# Side-chain requirements of a minibinder against glutathione S-transferase

The target is a glutathione S-transferase from *Catellatospora methionotrophica*; the sequence studied may represent a single domain.

Target sequence: MLIYKILLPSEWAALEQAGQFDGSPFDHASGFVHLSSRDQVAATALRVFGGEPELVVVAVDPRAVTETLRWEESRDRGVFPHVYGPLLRSAVVAVYRVAGAAAVDEALPR

Starting binder, 85 residues: SEVESLKELIDEAKDYADDFEIVLEFVKKVVEKAGDGTVSKKEVKLAIAIVEQLLKVNFGELRDKLMPIFEALKEFLEKVLEKLQ

The target site includes a helical stretch bearing Pro25, Phe26, His28, Ala29 and Ser30, another bearing Arg47 and Val48, and a strand-and-loop segment containing Arg75, Asp76 and Arg77. The binder faces it with helices 2 and 3 and their adjoining loops. All structures and binding effects here are model predictions, and experiments might show otherwise.

Each trial alters the incumbent, the best design so far. Substituted residues always belong to the binder, which has a Phe26 of its own.

## Trial 1. Asn58 to Gln

Asn58, in the loop after helix 3, lies against target Arg47 and forms backbone hydrogen bonds with it. With Gln, the design scores level with the incumbent, which stays. Gln preserves these interactions and also reaches target Gly50. Bonding through the backbone probably explains why a longer amide matters little.

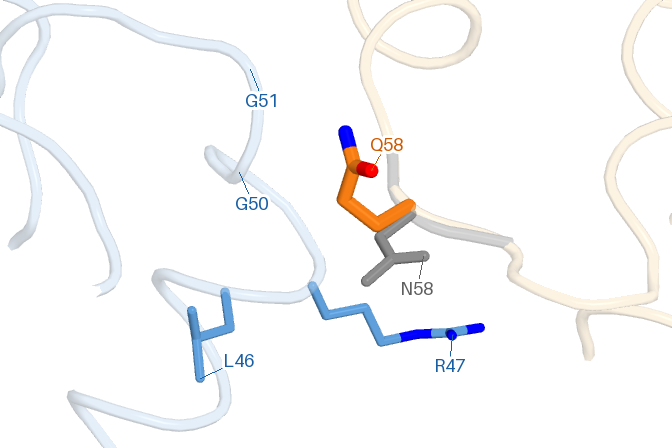
Asn58 to Gln near target Leu46, Arg47 and Gly50, with the old side chain gray, the new one orange and target residues blue. Each close-up shows one of several predicted models, with close polar atoms joined by dashes; only those that persist from model to model count as bonds in the text.

## Trial 2. Val57 to Leu

Val57, in the same loop, rests on target Phe26. When it becomes Leu, predicted affinity falls sharply. Leu leaves that ring and only grazes target Val48, while binder Asn58 loses its backbone-to-backbone bond with target Arg47. The larger side chain seems to displace the loop.

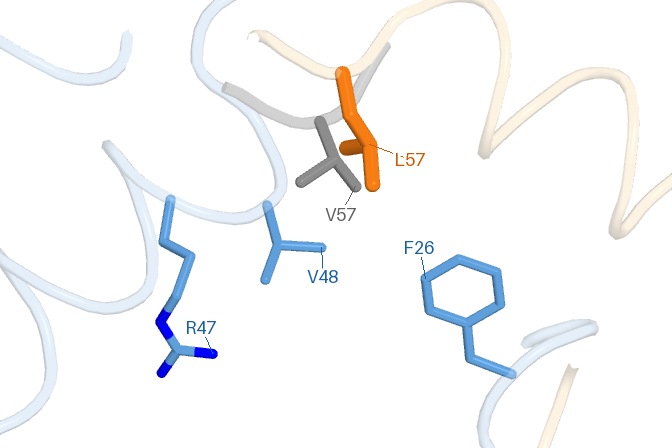
Val57 to Leu beside target Phe26, Arg47 and Val48.

## Trial 3. Asp19 to Val

Asp19, in the loop before helix 2, forms salt bridges with target Arg47 and Arg77. The Val variant scores far below the incumbent. Val instead meets target Phe26, and the binder shifts so that its Asp11 and Glu12 pair with the arginines. This suggests that the carboxylate at position 19 helps set the binding orientation.

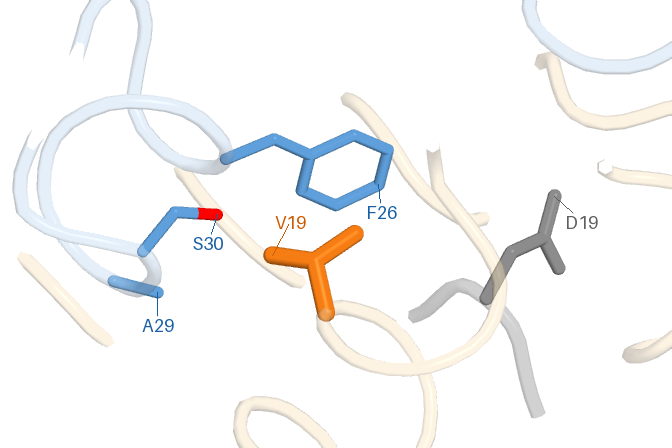
Asp19 to Val near target Phe26, Ala29 and Ser30, with the old binder laid onto the new pose.

## Trial 4. Asp19 to Gln and Ile50 to Leu

A neutral amide replaces the arginine-bound Asp19, while Leu replaces Ile50, which sits in helix 3 against target Pro25 and Phe26. Predicted affinity falls steeply. The binder cannot be placed reliably, so its new contacts are unknown. Lost charge, altered branching or both could be responsible.

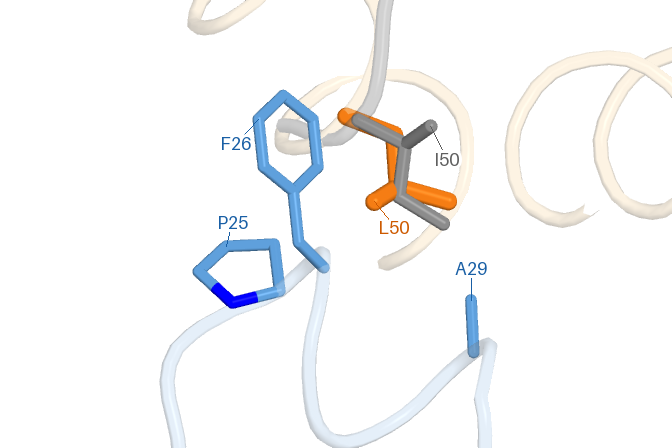
Ile50 to Leu with target Pro25, Phe26 and Ala29.

## Trial 5. Asp18 to Pro

Loop residue Asp18 forms a salt bridge with target Arg77. With Pro here, the design scores below the incumbent. The new residue's backbone hydrogen-bonds to target Arg75, but the original bridge disappears, as does that between binder Asp19 and target Arg47. Weaker charge pairing may be the cost in this background.

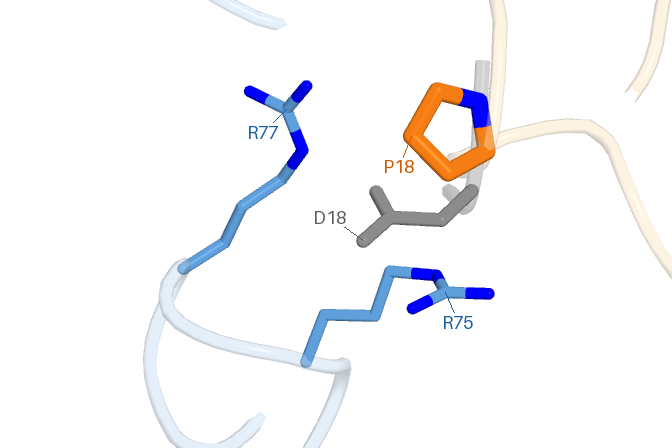
Asp18 to Pro beside target Arg75 and Arg77.

## Trial 6. Leu46 to Tyr and Phe59 to Met

Leu46, in helix 3, covers target Pro25 and His28, whereas loop residue Phe59 only brushes target Arg47. Replacing both brings a large fall in predicted affinity. Tyr retains only His28, Met finds no stable partner, and binder Val57 leaves target Phe26. Tyr may be too bulky, although losing Phe59 could also unsettle the loop.

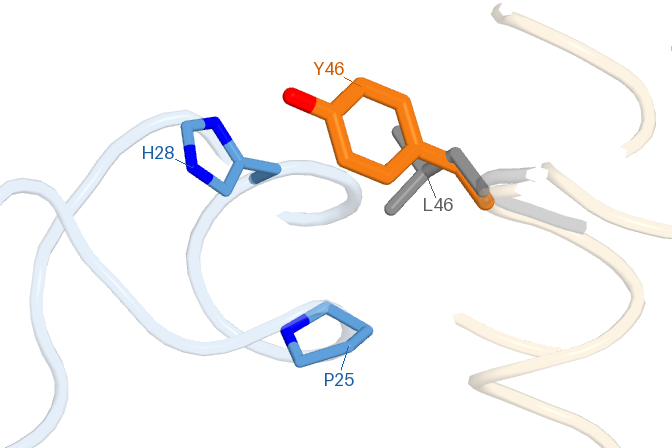
Leu46 to Tyr with target Pro25 and His28.

## Trial 7. Asp18 to Glu and Leu46 to Phe

This trial lengthens the acid paired with target Arg77 and puts a ring where Leu46 meets target Pro25 and His28. The variant scores well below the incumbent. Phe keeps the leucine's partners, while Glu loses the salt bridge and merely skims target Arg75. Trial 6 also had an aromatic residue at position 46, which hints at a poor fit without isolating it.

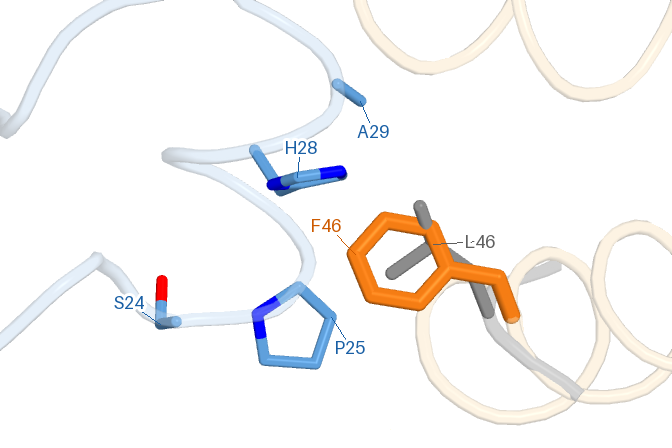
Leu46 to Phe near target Ser24, Pro25, His28 and Ala29.

## Trial 8. Val23 to Ile

Val23, in helix 2, contacts target Phe26 and Ala29. Predicted affinity rises with Ile, and this design becomes the incumbent. Ile has the same partners, and binder Asp18 gains a salt bridge to target Arg75. The extra carbon plausibly fills the nonpolar patch better while preserving beta branching.

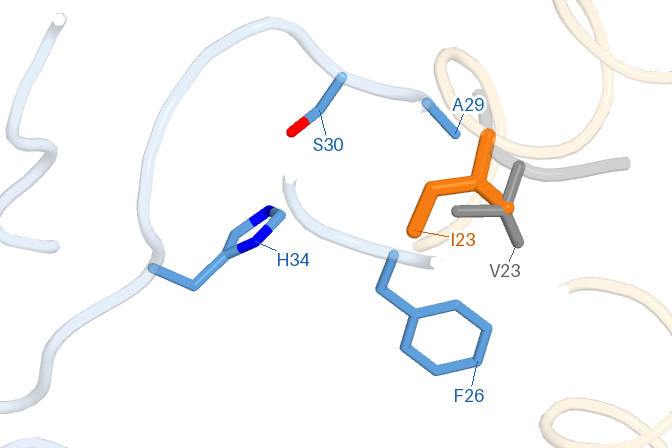
Val23 to Ile among target Phe26, Ala29, Ser30 and His34.

## Trial 9. Ile50 to Phe and Gln53 to Met

Ile50 now touches target Pro25, Phe26 and Ala29, and Gln53, a helical turn away, lies on target Phe26. The double substitution scores far below the incumbent. Met keeps its contact, but Phe50 reaches only Pro25, and binder Ile23 and Phe26 both lose target Ala29. The large ring may wedge helix 2 out of position, though Met could contribute.

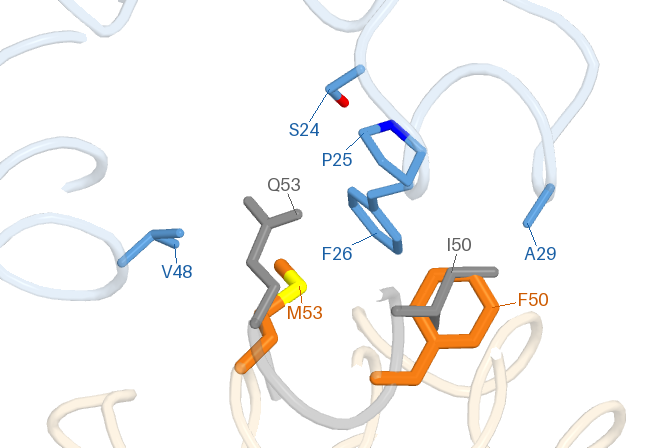
Ile50 to Phe and Gln53 to Met facing target Pro25, Phe26 and Ala29.

## Trial 10. Asp18 to Pro and Ile50 to Val

In the incumbent, Asp18 pairs with target Arg75 but lies near the like-charged target Asp76. It becomes Pro, while Ile50, on target Pro25, Phe26 and Ala29, shortens to Val. The design scores above the incumbent, and both substitutions are carried forward with Ile23.

Pro rests against target Arg75 and Asp76, and Val keeps target Pro25 and Phe26. Binder Ile22 gains target Phe32, although binder Ile23 loses target Ala29. Relief of charge repulsion and closer seating may both help. Since Pro alone was unfavorable in trial 5, the gain probably depends on Val50 or the Ile23 background.

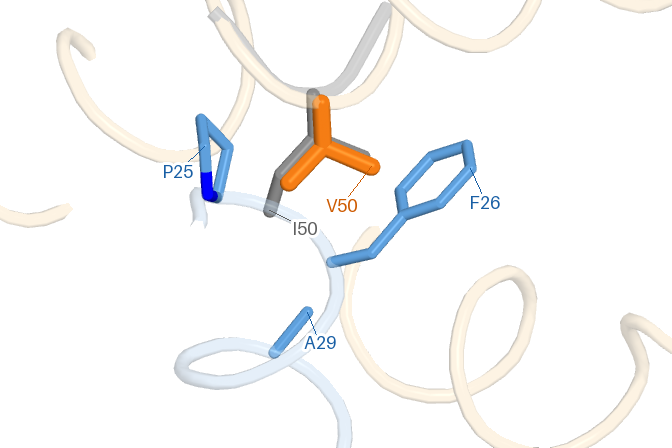
Ile50 to Val beside target Pro25, Phe26 and Ala29.

## Trial 11. Asn58 to Phe and Phe59 to Leu

Asn58 hydrogen-bonds to target Arg47, which Phe59 touches only lightly. After these substitutions, predicted affinity falls substantially. Phe58 has no persistent contact, Leu59 grazes target Gly50 and Gly51, and binder Pro18 loses its partners. Given the tolerance of Gln58, loss of the backbone bonds is a likely cause.

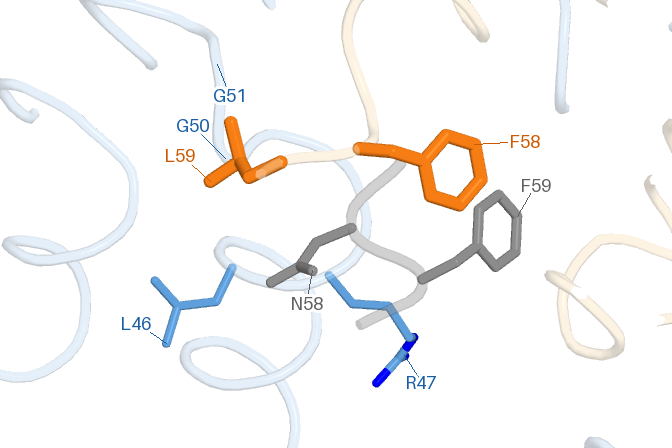
Asn58 to Phe and Phe59 to Leu near target Arg47, Gly50 and Gly51.

## Trial 12. Glu21 to Asp and Val50 to Leu

Glu21, in helix 2, forms a salt bridge with target Arg75, and Val50 sits on target Pro25 and Phe26. With Asp and Leu, the design scores far below the incumbent. No dependable binding geometry emerges to explain this. Leu50 is shared with the similar result in trial 4, making it the likelier cause, though neither trial tests it alone.

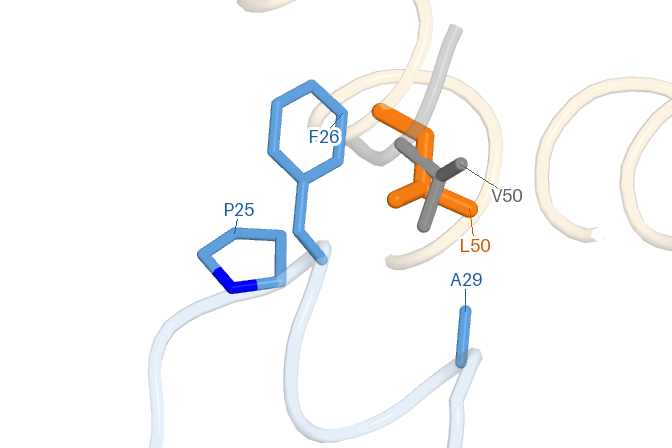
Val50 to Leu with target Pro25, Phe26 and Ala29.

## Trial 13. Phe26 to Ile and Ala49 to Gly

The binder's Phe26, in helix 2, covers target Ala29, and Ala49, in helix 3, meets target Pro25. Predicted affinity falls markedly when both are replaced. Ile retains Ala29, but Gly scarcely reaches Pro25, and binder Pro18 and Ile22 lose contacts. Reduced nonpolar surface and the weak helix propensity of Gly may both contribute.

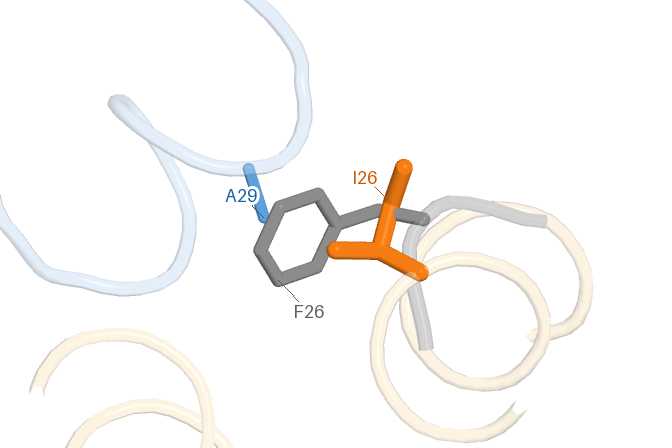
Binder Phe26 to Ile opposite target Ala29.

## Trial 14. Phe20 to Leu and Gln53 to Leu

Loop residue Phe20 and helical Gln53 both contact target Phe26. With Leu at each, predicted affinity is essentially unchanged, and the incumbent stays. Leu20 only brushes target Arg47, while Leu53 spans target Pro25 and Phe26. A gain at one position may offset a loss at the other.

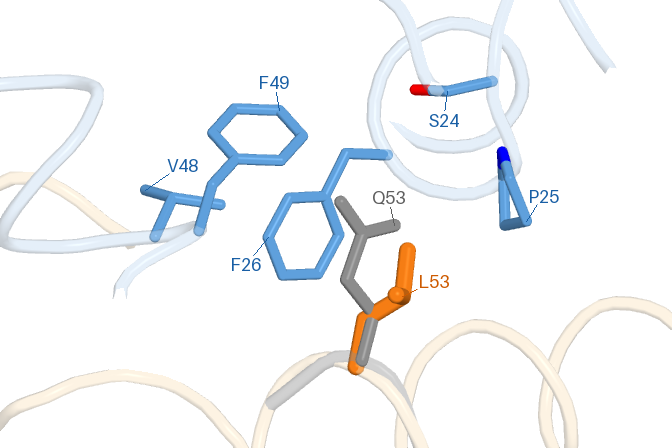
Gln53 to Leu among target Pro25, Phe26, Val48 and Phe49.

## Trial 15. Asp19 to Glu and Ile22 to Thr

Asp19 bridges target Arg47 and Arg77, while Ile22, in helix 2, lies on target Ser30 and Phe32. The variant scores below the incumbent. Glu still touches Arg77 but forms a salt bridge only with Arg47, and Thr retains only Ser30. The acid's length, the nonpolar reach of Ile or both seem to matter.

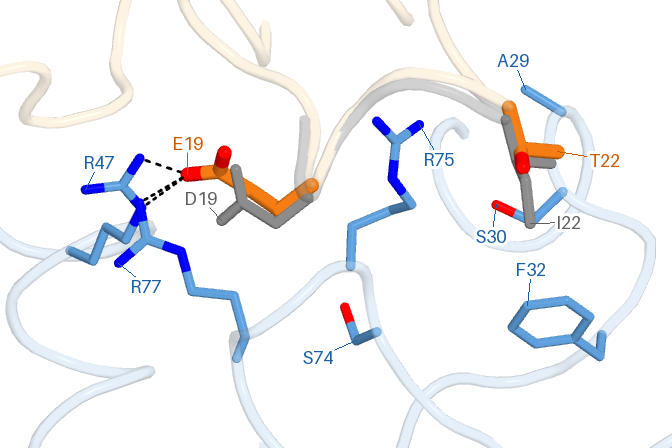
Asp19 to Glu and Ile22 to Thr with target Ser30, Phe32, Arg47 and Arg77.

## Trial 16. Glu21 to Ala

Ala removes the carboxylate that pairs with target Arg75. The design scores about even with the incumbent and is not adopted. Ala makes no lasting contact, while binder Ile23 regains target Ala29. The salt bridge may contribute little, as is common where water competes for charged groups.

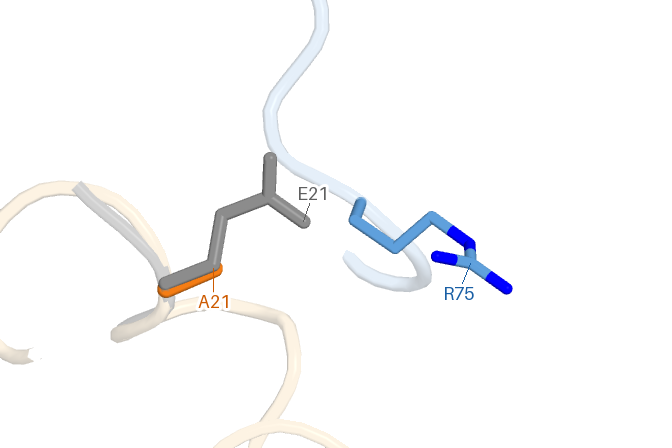
Glu21 to Ala beside target Arg75.

## Trial 17. Phe26 to Tyr and Gln53 to Glu

Binder Phe26, on target Ala29, gains a hydroxyl, and Gln53, on target Phe26, becomes an acid. Predicted affinity holds steady, leaving the incumbent in place. Both residues keep their partners, and Glu also touches target Pro25. The similar shapes probably preserve packing despite the added polarity.

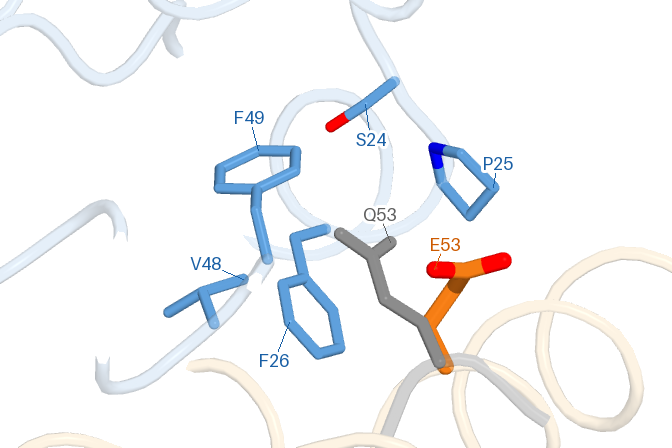
Gln53 to Glu near target Pro25, Phe26, Val48 and Phe49.

## Trial 18. Ala49 to Met and Gln53 to Val

Ala49 and Gln53 meet target Pro25 and Phe26, respectively. With Met and Val, the design scores on a par with the incumbent, which is retained. Those contacts persist; binder Phe20 gains target Arg47, while binder Val57 loses target Phe26. Both substituted positions appear to have room for different shapes.

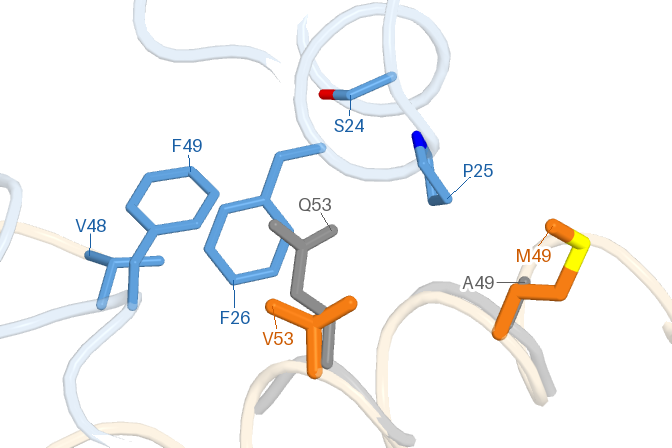
Ala49 to Met and Gln53 to Val facing target Ser24, Pro25, Phe26 and Val48.

## The resulting design and the target's preferences

The best design is that of trial 10, carrying Asp18 to Pro, Val23 to Ile and Ile50 to Val. It scores far above the starting binder, and its interface is predicted with confidence.

Final sequence: SEVESLKELIDEAKDYAPDFEIILEFVKKVVEKAGDGTVSKKEVKLAIAVVEQLLKVNFGELRDKLMPIFEALKEFLEKVLEKLQ

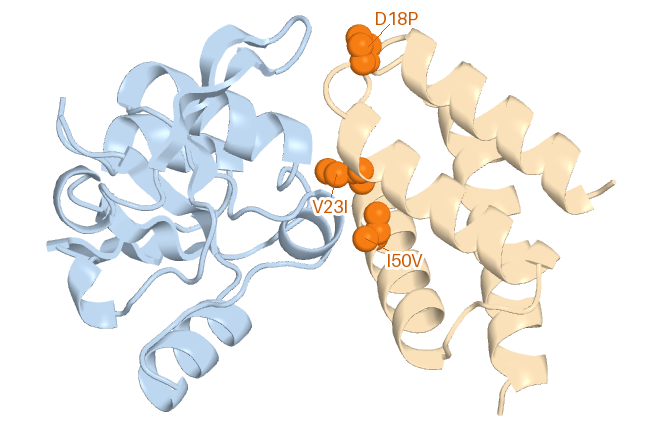
The final complex, with the target pale blue, the binder pale orange and side chains that differ from the start as orange spheres.

The predictions favor a closely fitted nonpolar surface around target Pro25, Phe26 and Ala29. On the binder, this means Ile at 23, Val at 50 and 57, Leu at 46 and an aromatic ring at 26, supported by Phe20 and the untested Leu54. Binder Ile22 extends the surface to target Ser30 and Phe32.

The favored polar anchors are binder Asp19, between target Arg47 and Arg77, and Asn or Gln at 58, bonded through its backbone to target Arg47. Binder Pro18 is favored only alongside Ile23 and Val50. Binder positions 21 and 53 appear permissive, and 49 accepts Met alongside Val53.

The predictions argue most directly against Val at 19 and Leu at 57. Paired substitutions also caution against Gln or Glu at 19, Thr at 22, aromatic residues at 46 or 58, Gly at 49, and Leu or Phe at 50. Around this target's Phe26, side-chain shape seems to matter more than added hydrophobic bulk.